A nanobody against the HTH domain of a molybdenum-binding protein, swap by swap

The target is the HTH domain of a molybdenum-binding protein from Desulfovibrionaceae: MKQERFKLRLKLWIDADGENAFGPGSAALLKGVEETGSLAGAARALGMSYRAAWGRVRKIEARLGEAVLRKRGGNKAGYELTARGHAMLVAYEALFEEMDTLAQARFQELFASPESAGRVRDE
The starting nanobody, with residues numbered straight along the chain: QVQLVESGGGLVQAGDSLRLSCAASGRTFFALRMGWFRQAPGKERERVASIIRFWFNPDYADSVKGRFTISRDNAKRTLYLQMNTLKPEDTAVYYCAANWGGKYEYWGQGTQVTVSS

Co-folded model of the target and the binder:
Amino acid sequence: MKQERFKLRLKLWIDADGENAFGPGSAALLKGVEETGSLAGAARALGMSYRAAWGRVRKIEARLGEAVLRKRGGNKAGYELTARGHAMLVAYEALFEEMDTLAQARFQELFASPESAGRVRDE
Amino acid sequence: QVQLVESGGGLVQAGDSLRLSCAASGRTFFALRMGWFRQAPGKERERVASIIRFWFNPDYADSVKGRFTISRDNAKRTLYLQMNTLKPEDTAVYYCAANWGGKYEYWGQGTQVTVSS
Repeated sequence: MKQERFKLRLKLWIDADGENAFGPGSAALLKGVEETGSLAGAARALGMSYRAAWGRVRKIEARLGEAVLRKRGGNKAGYELTARGHAMLVAYEALFEEMDTLAQARFQELFASPESAGRVRDE
Repeated sequence: QVQLVESGGGLVQAGDSLRLSCAASGRTFFALRMGWFRQAPGKERERVASIIRFWFNPDYADSVKGRFTISRDNAKRTLYLQMNTLKPEDTAVYYCAANWGGKYEYWGQGTQVTVSS
């Protein structure tokens, strides 16, 4: 296999009652809100319109049955994650990183040597 | 403290390949978006490639699409730029950067790439 020609991509998403509830786009959007303090900032970071970002938030909340964003308290502008939104993001981050690390390692093992699925000792 | 350190630059000939590495320390590796930028003499710094955590649709400048590939190694906390089919026009100082808080706030010191004919 030509070096650098083939790359493994992993996509993970979680269904609720047969519907996509939380996946890569949802995680990235919530992370963007955490980092920027606003949905507009998150949308800009992801290359999506504010309307599209809001639509995705509404889908997440509908599937979870509870809010994942709330307005910042007091006179502050912008949005912050709810406790539920934060918990979902943290759990997804951990799951994605663990599975991606495993998948990348197995990809290198299974596709790096045409003679073998396992490691070849170099002497 | 320096939190991003580039390496892997050098002098190569047109058509050659190079892989740049960016070692990240602290929280910079976990920024939502990280990227590679370059600056040629007398020119403004330009975005070369960027990648979002979890999202596998990296964004590339038109001039490098199909030739350059951005990637991450989570175990090594390292961002890579694989540069294939290098051209003299790719000659520049290449910078690793992390977008934290909506801006690219963290930058490496840069690594020189020089592509001769």
Every structure and every outcome described here was computed, and none was measured in a laboratory.

The first mutant carried two swaps, F30H in CDR1 and F54I in CDR2. It was a poorer predicted binder than the parent sequence, which at this point was the starting nanobody. F30H traded an aromatic ring for a smaller, more polar one, and F54I traded a ring for a branched aliphatic chain. Neither the parent nor the mutant had a modelled pose reliable enough to read, so the contacts can't say which swap mattered, or why. Both were dropped.

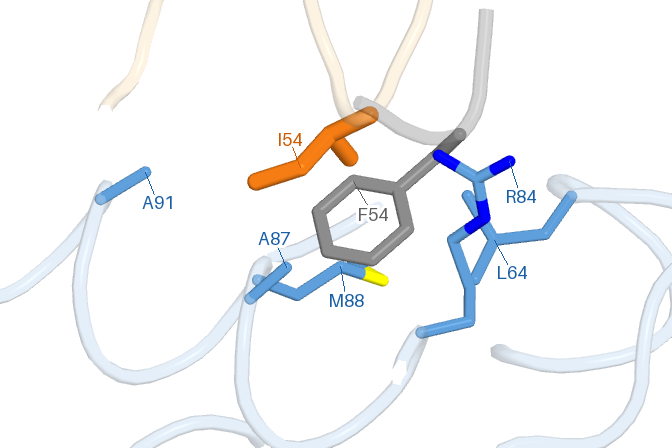
Close-up of F54I, with the old side chain in gray, the new one in orange and target residues L64, R84, A87, M88 and A91 in blue; the old binder is laid onto the new pose. The close-ups each come from a single predicted structure, whose polar contacts are dashed; the text counts only contacts that most of the models share.

Next came A31N in CDR1 together with W100N in CDR3. This mutant, too, was a poorer predicted binder than the unchanged parent sequence. Asparagine is small and polar, so the pair cost the binder a large aromatic surface at position 100 and added polarity at position 31. With no dependable pose on either side, the result has no explanation in contacts, and the two swaps can't be told apart.

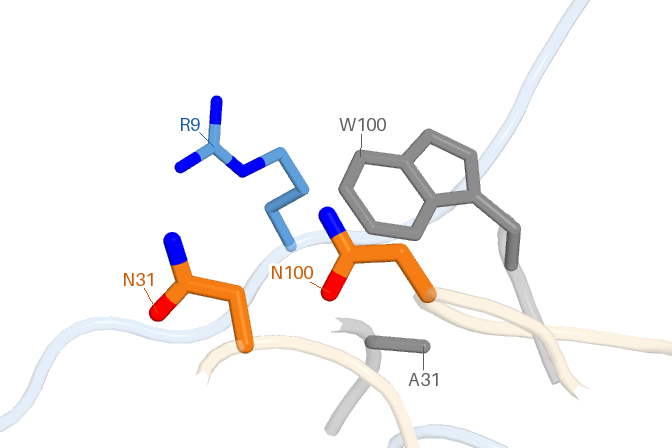
Close-up of W100N and A31N, with target residue R9 drawn and the old binder laid onto the new pose.

The third mutant paired two CDR1 swaps, F30M and L32P. The model ranked it as a poorer predicted binder, so the starting nanobody remained the parent. Methionine is greasy but flexible and has no ring, while proline stiffens the backbone wherever it is placed. Either change could have disturbed the loop, but again there was no trustworthy pose to check that against.

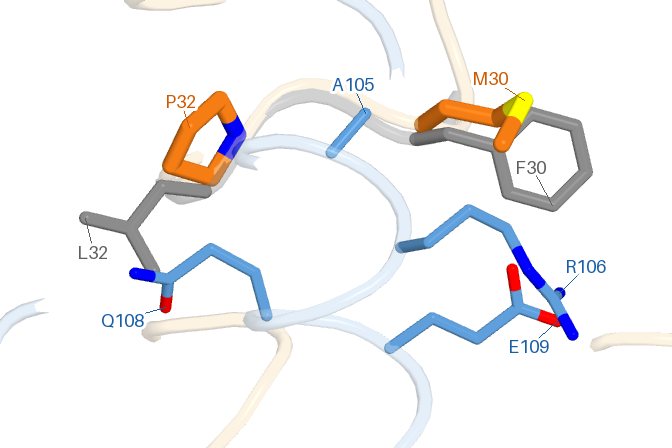
Close-up of L32P and F30M, with target residues A105, R106, Q108 and E109 drawn and the old binder laid onto the new pose.

A single swap followed in CDR2, P58L. The mutant was a better predicted binder than the parent sequence, and L58 was carried forward. The pose could now be read, and it placed L58 against the target's R9. Leucine's longer greasy side chain probably suits the carbon-rich stretch of that arginine better than proline's compact ring. What P58 did before is unknown, because the earlier pose was unreliable.

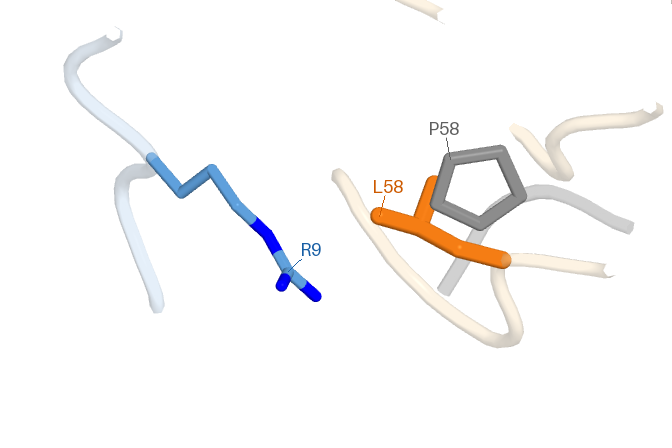
Close-up of P58L, with target residue R9 drawn.

With L58 in the parent sequence, the next mutant combined L32K in CDR1 with N99Y in CDR3. It was a far poorer predicted binder. In the parent, L32 rested against the target's A28 and K31, and its backbone hydrogen-bonded to the target's E35; N99 came only lightly near E35. The mutant gave no dependable pose. Lysine at 32 would put a positive charge close to the target's K31, which may have hurt, though N99Y could share the blame. Neither swap was kept.

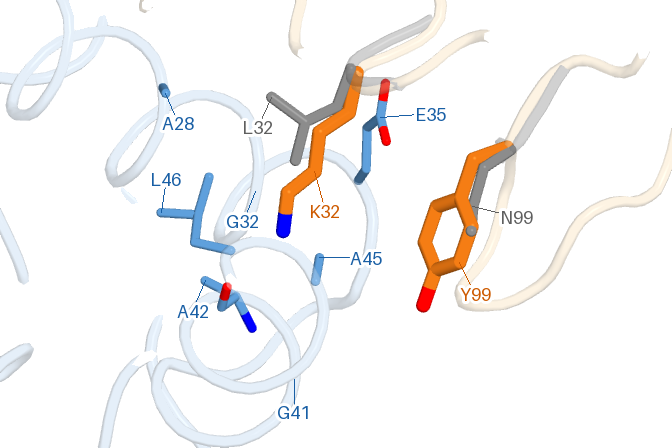
Close-up of L32K and N99Y, with target residues A28, G32, E35, G41, A42, A45 and L46 drawn and the variant laid onto the earlier design's pose.

N99K tested that CDR3 position on its own. The result was a much poorer predicted binder than the parent sequence, which stayed as it was. N99 had only a faint contact with the target's E35, and the mutant's pose couldn't be trusted. A lysine might have been expected to welcome a nearby glutamate, so the contacts leave this large loss unexplained.

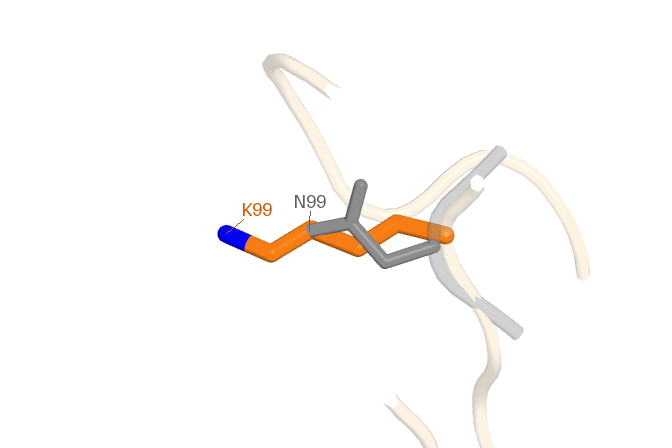
Close-up of N99K, with no target residue close enough to be drawn.

In CDR2, the next swap was R53V. This mutant was a far poorer predicted binder. In the parent, R53 formed salt bridges with the target's E93 and E97 and also lay against E93, despite having the like-charged K31 close by. Valine is short and uncharged, so it can't replace those salt bridges, and their loss is the likely reason. No reliable pose remained, and R53 was retained.

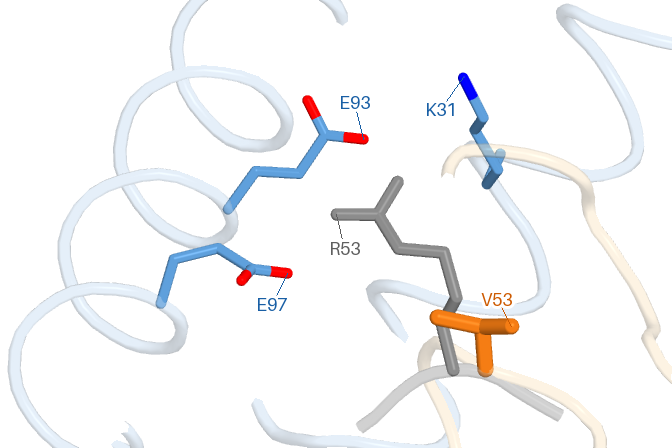
Close-up of R53V, with target residues K31, E93 and E97 drawn and the variant laid onto the earlier design's pose.

G101F put a large ring into CDR3. Compared with the parent sequence, the mutant was a far poorer predicted binder. The glycine had sat lightly beside the target's E35 and T36, and after the swap the pose was no longer dependable. A plausible reading is that phenylalanine is simply too big for this spot. The glycine stayed.

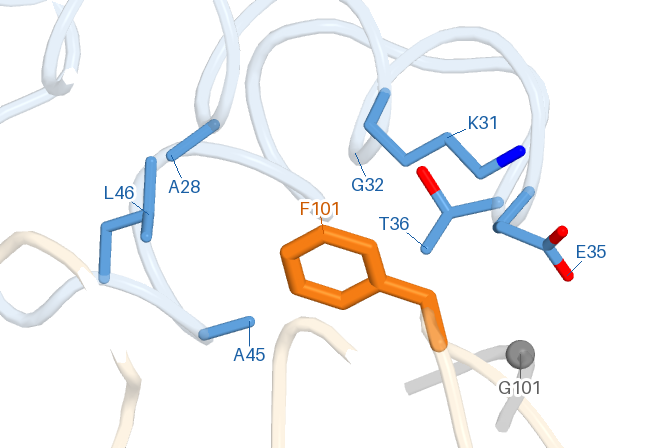
Close-up of G101F, with target residues A28, K31, G32, E35, T36, A45 and L46 drawn.

Position 53 came up again with R53N. Here as well the mutant was a far poorer predicted binder, and the parent kept its arginine. Asparagine is polar but carries no charge, so it can't form the salt bridges to the target's E93 and E97. That suggests polarity alone isn't enough here. The new pose was too uncertain to show where N53 would go.

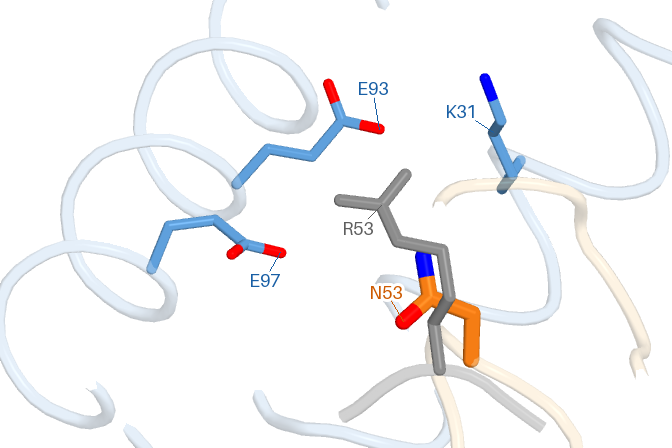
Close-up of R53N, with target residues K31, E93 and E97 drawn and the variant laid onto the earlier design's pose.

The following mutant had one swap in CDR1, T28V. It was a better predicted binder than the parent sequence, so V28 joined L58 in the new parent. Neither T28 nor V28 had a steady contact with the target. The one gain came elsewhere, where the binder's W55 now rested against the target's L10. Any benefit from V28 is therefore indirect, and the contacts don't show how it arises.

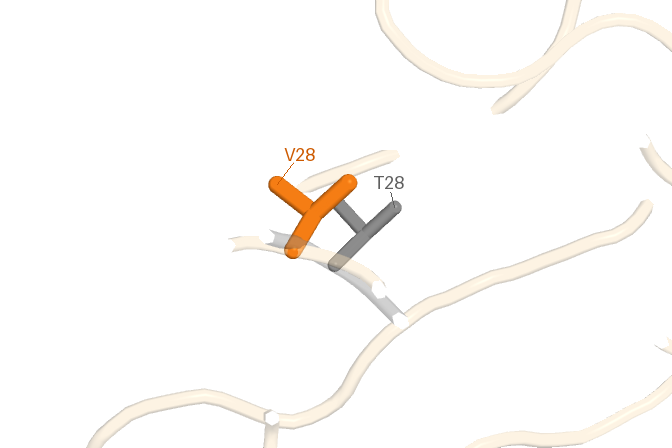
Close-up of T28V, with no target residue close enough to be drawn.

Two neighbors in CDR2 changed together in the next mutant, I52Y and R53I. It proved a far poorer predicted binder. I52 had been seated against the target's L46, while R53 held its salt bridges to E93 and E97. Isoleucine at 53 gives up the charge those glutamates were paired with, which probably contributed, but the effect of I52Y can't be separated from it. The pose was lost and the parent was unchanged.

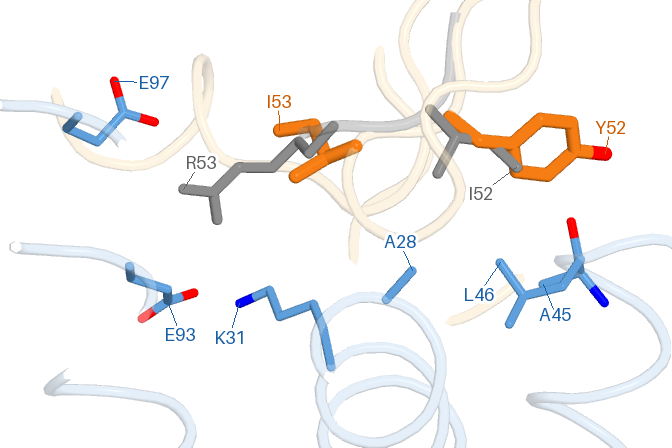
Close-up of R53I and I52Y, with target residues A28, K31, A45, L46, E93 and E97 drawn and the variant laid onto the earlier design's pose.

I52L looked at position 52 alone. Even this mutant was a far poorer predicted binder than the parent sequence. Isoleucine and leucine are equally greasy and equal in size, differing only in where the chain branches. The large loss may mean that side-chain shape matters against the target's L46, but with no reliable pose for L52 that is a tentative reading. I52 was kept.

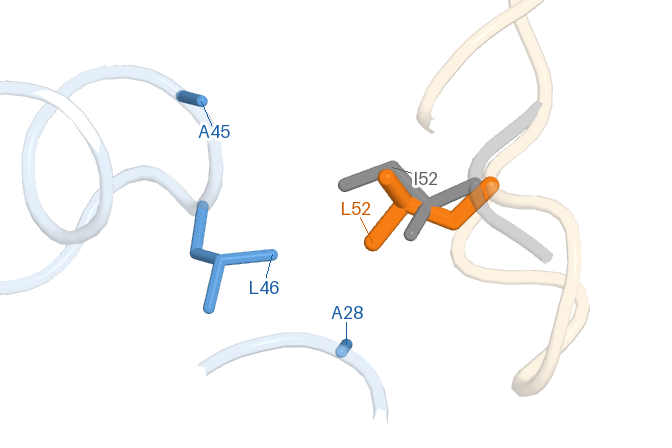
Close-up of I52L, with target residues A28, A45 and L46 drawn and the variant laid onto the earlier design's pose.

R53H was the next swap in CDR2. The mutant was, by a wide margin, a poorer predicted binder. Histidine is shorter than arginine and mostly uncharged at neutral pH, so it is a weak stand-in for a residue bridging two of the target's glutamates, E93 and E97. As with the other changes at this position, the mutant's pose couldn't be relied on, and R53 remained.

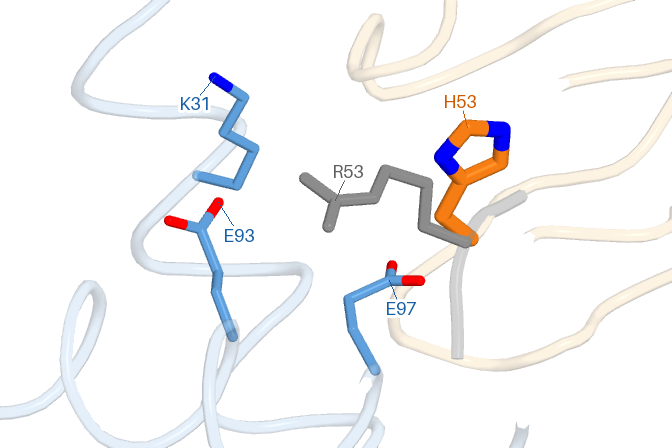
Close-up of R53H, with target residues K31, E93 and E97 drawn and the variant laid onto the earlier design's pose.

L32F then changed CDR1 by itself. This was a far poorer predicted binder than the parent sequence, and this time there was a pose to inspect. L32 had rested against the target's A28, K31 and L46, with its backbone hydrogen-bonded to E35. F32 lay against K31, G32, E35 and A45 instead, without that hydrogen bond, and the whole pose shifted. The binder's F30 gained contact with E97, and W55 gained G25 and a side-chain hydrogen bond to the backbone of L46, but F54 left A28 and W55 left R9. The bulkier ring probably forced the rearrangement. L32 stayed.

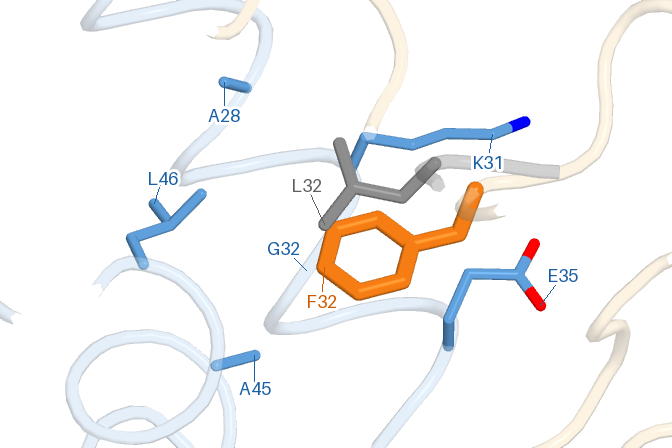
Close-up of L32F, with target residues A28, K31, G32, E35, A45 and L46 drawn.

In CDR3, N99G and G101P were tried together. The pair made a far poorer predicted binder. G99 stayed as lightly placed near the target's E35 as N99 had been. G101 had made a backbone hydrogen bond to E35; P101 lost it and settled against A45, while the binder's W100 picked up contacts with T36 and A45. Proline's rigidity may have cost the hydrogen bond, though the pairing leaves the blame unassigned. Neither swap was adopted.

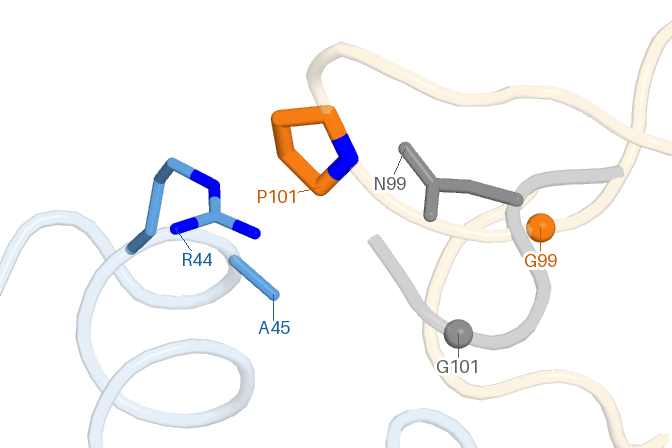
Close-up of G101P and N99G, with target residues R44 and A45 drawn and the old binder laid onto the new pose.

The next mutant joined F30S in CDR1 to N57R in CDR2. It was a better predicted binder than the parent sequence, and both swaps were carried forward. F30 had only grazed the target's K31, E35 and E97, and S30 still sat lightly by K31 and E35. N57 had no steady contact, whereas the side chain of R57 hydrogen-bonded to the backbone of L46. L32 lost its contact with L46. Arginine's longer polar side chain likely made the new bond possible, but the two swaps weren't tested apart.

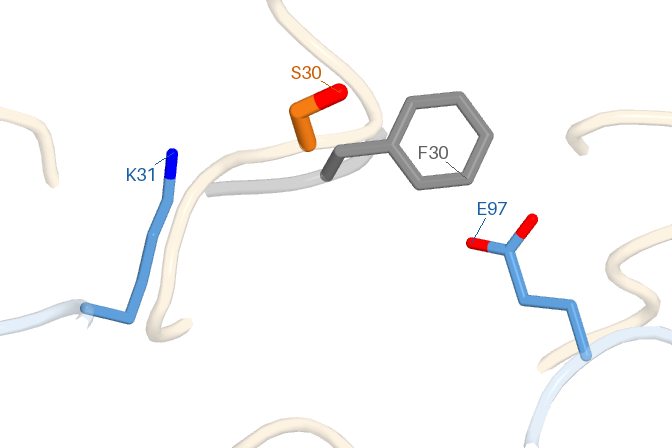
Close-up of F30S, with target residues K31 and E97 drawn.

F54R altered CDR2 in this newest parent. The mutant was a far poorer predicted binder. F54 had been nestled among the target's P24, A27, A28, Y92, E93 and F96, a mostly greasy and partly aromatic surface. A charged arginine is probably a poor match for it, and no dependable pose survived the swap. F54 was kept.

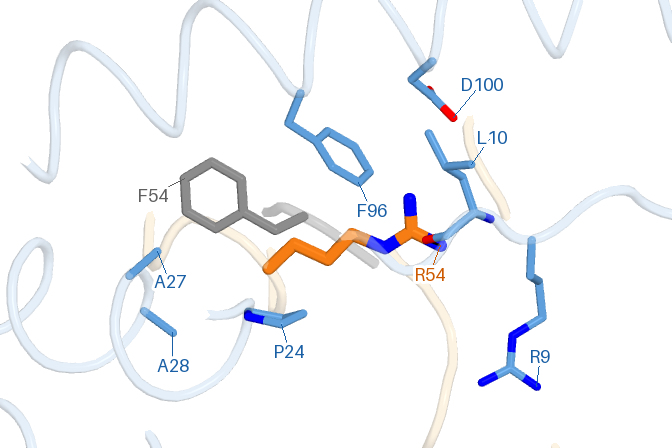
Close-up of F54R, with target residues R9, L10, P24, A27, A28, F96 and D100 drawn.

The best design overall is therefore the parent sequence that F54R failed to improve on, carrying P58L, T28V, F30S and N57R. It is a far better predicted binder than the starting nanobody, and its modelled interface is a confident one.

The final nanobody: QVQLVESGGGLVQAGDSLRLSCAASGRVFSALRMGWFRQAPGKERERVASIIRFWFRLDYADSVKGRFTISRDNAKRTLYLQMNTLKPEDTAVYYCAANWGGKYEYWGQGTQVTVSS

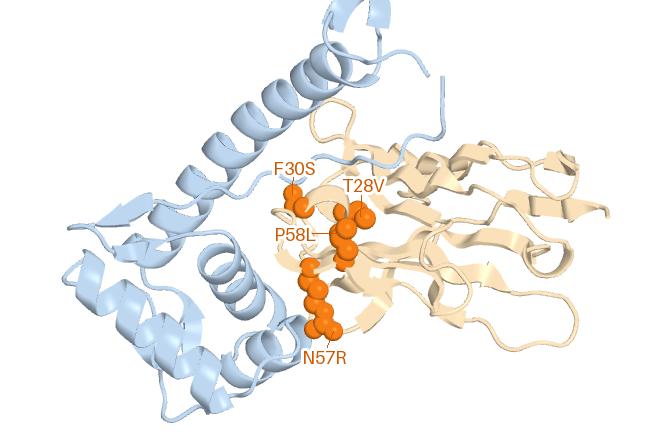
The whole final complex, with the target in pale blue, the binder in pale orange and the side chains that differ from the start shown as orange spheres.

What the predictions favor for this target is a CDR2-centered interface. Position 53 wants arginine, facing the target's E93 and E97: valine, asparagine and histidine each cost a great deal alone, and isoleucine did so alongside I52Y. Position 54 wants a large greasy ring among P24, A27, A28, Y92 and F96. Arginine failed there on its own, while the evidence against isoleucine is blurred by F30H. Position 52 favors isoleucine against L46, and even leucine was much poorer.

Around that core, leucine at 58 suits R9, and arginine at 57 may help by reaching the backbone of L46, though it was only tested with F30S. W55 and F56 also make broad contacts in the final model, but neither was varied.

In CDR1, leucine at 32 is favored beside A28 and K31. Phenylalanine was too disruptive by itself, while lysine and proline were tried only in pairs. Valine at 28 helps without touching the target. In CDR3, glycine at 101 should stay small and flexible near E35, and N99 is best left alone, for reasons the contacts don't reveal. W100 rests against E35, and its only replacement, asparagine, came with A31N. Above all, the predictions warn against removing the positive charge at 53, placing a charge in the greasy site around F54, or crowding the tight spots at 32 and 101.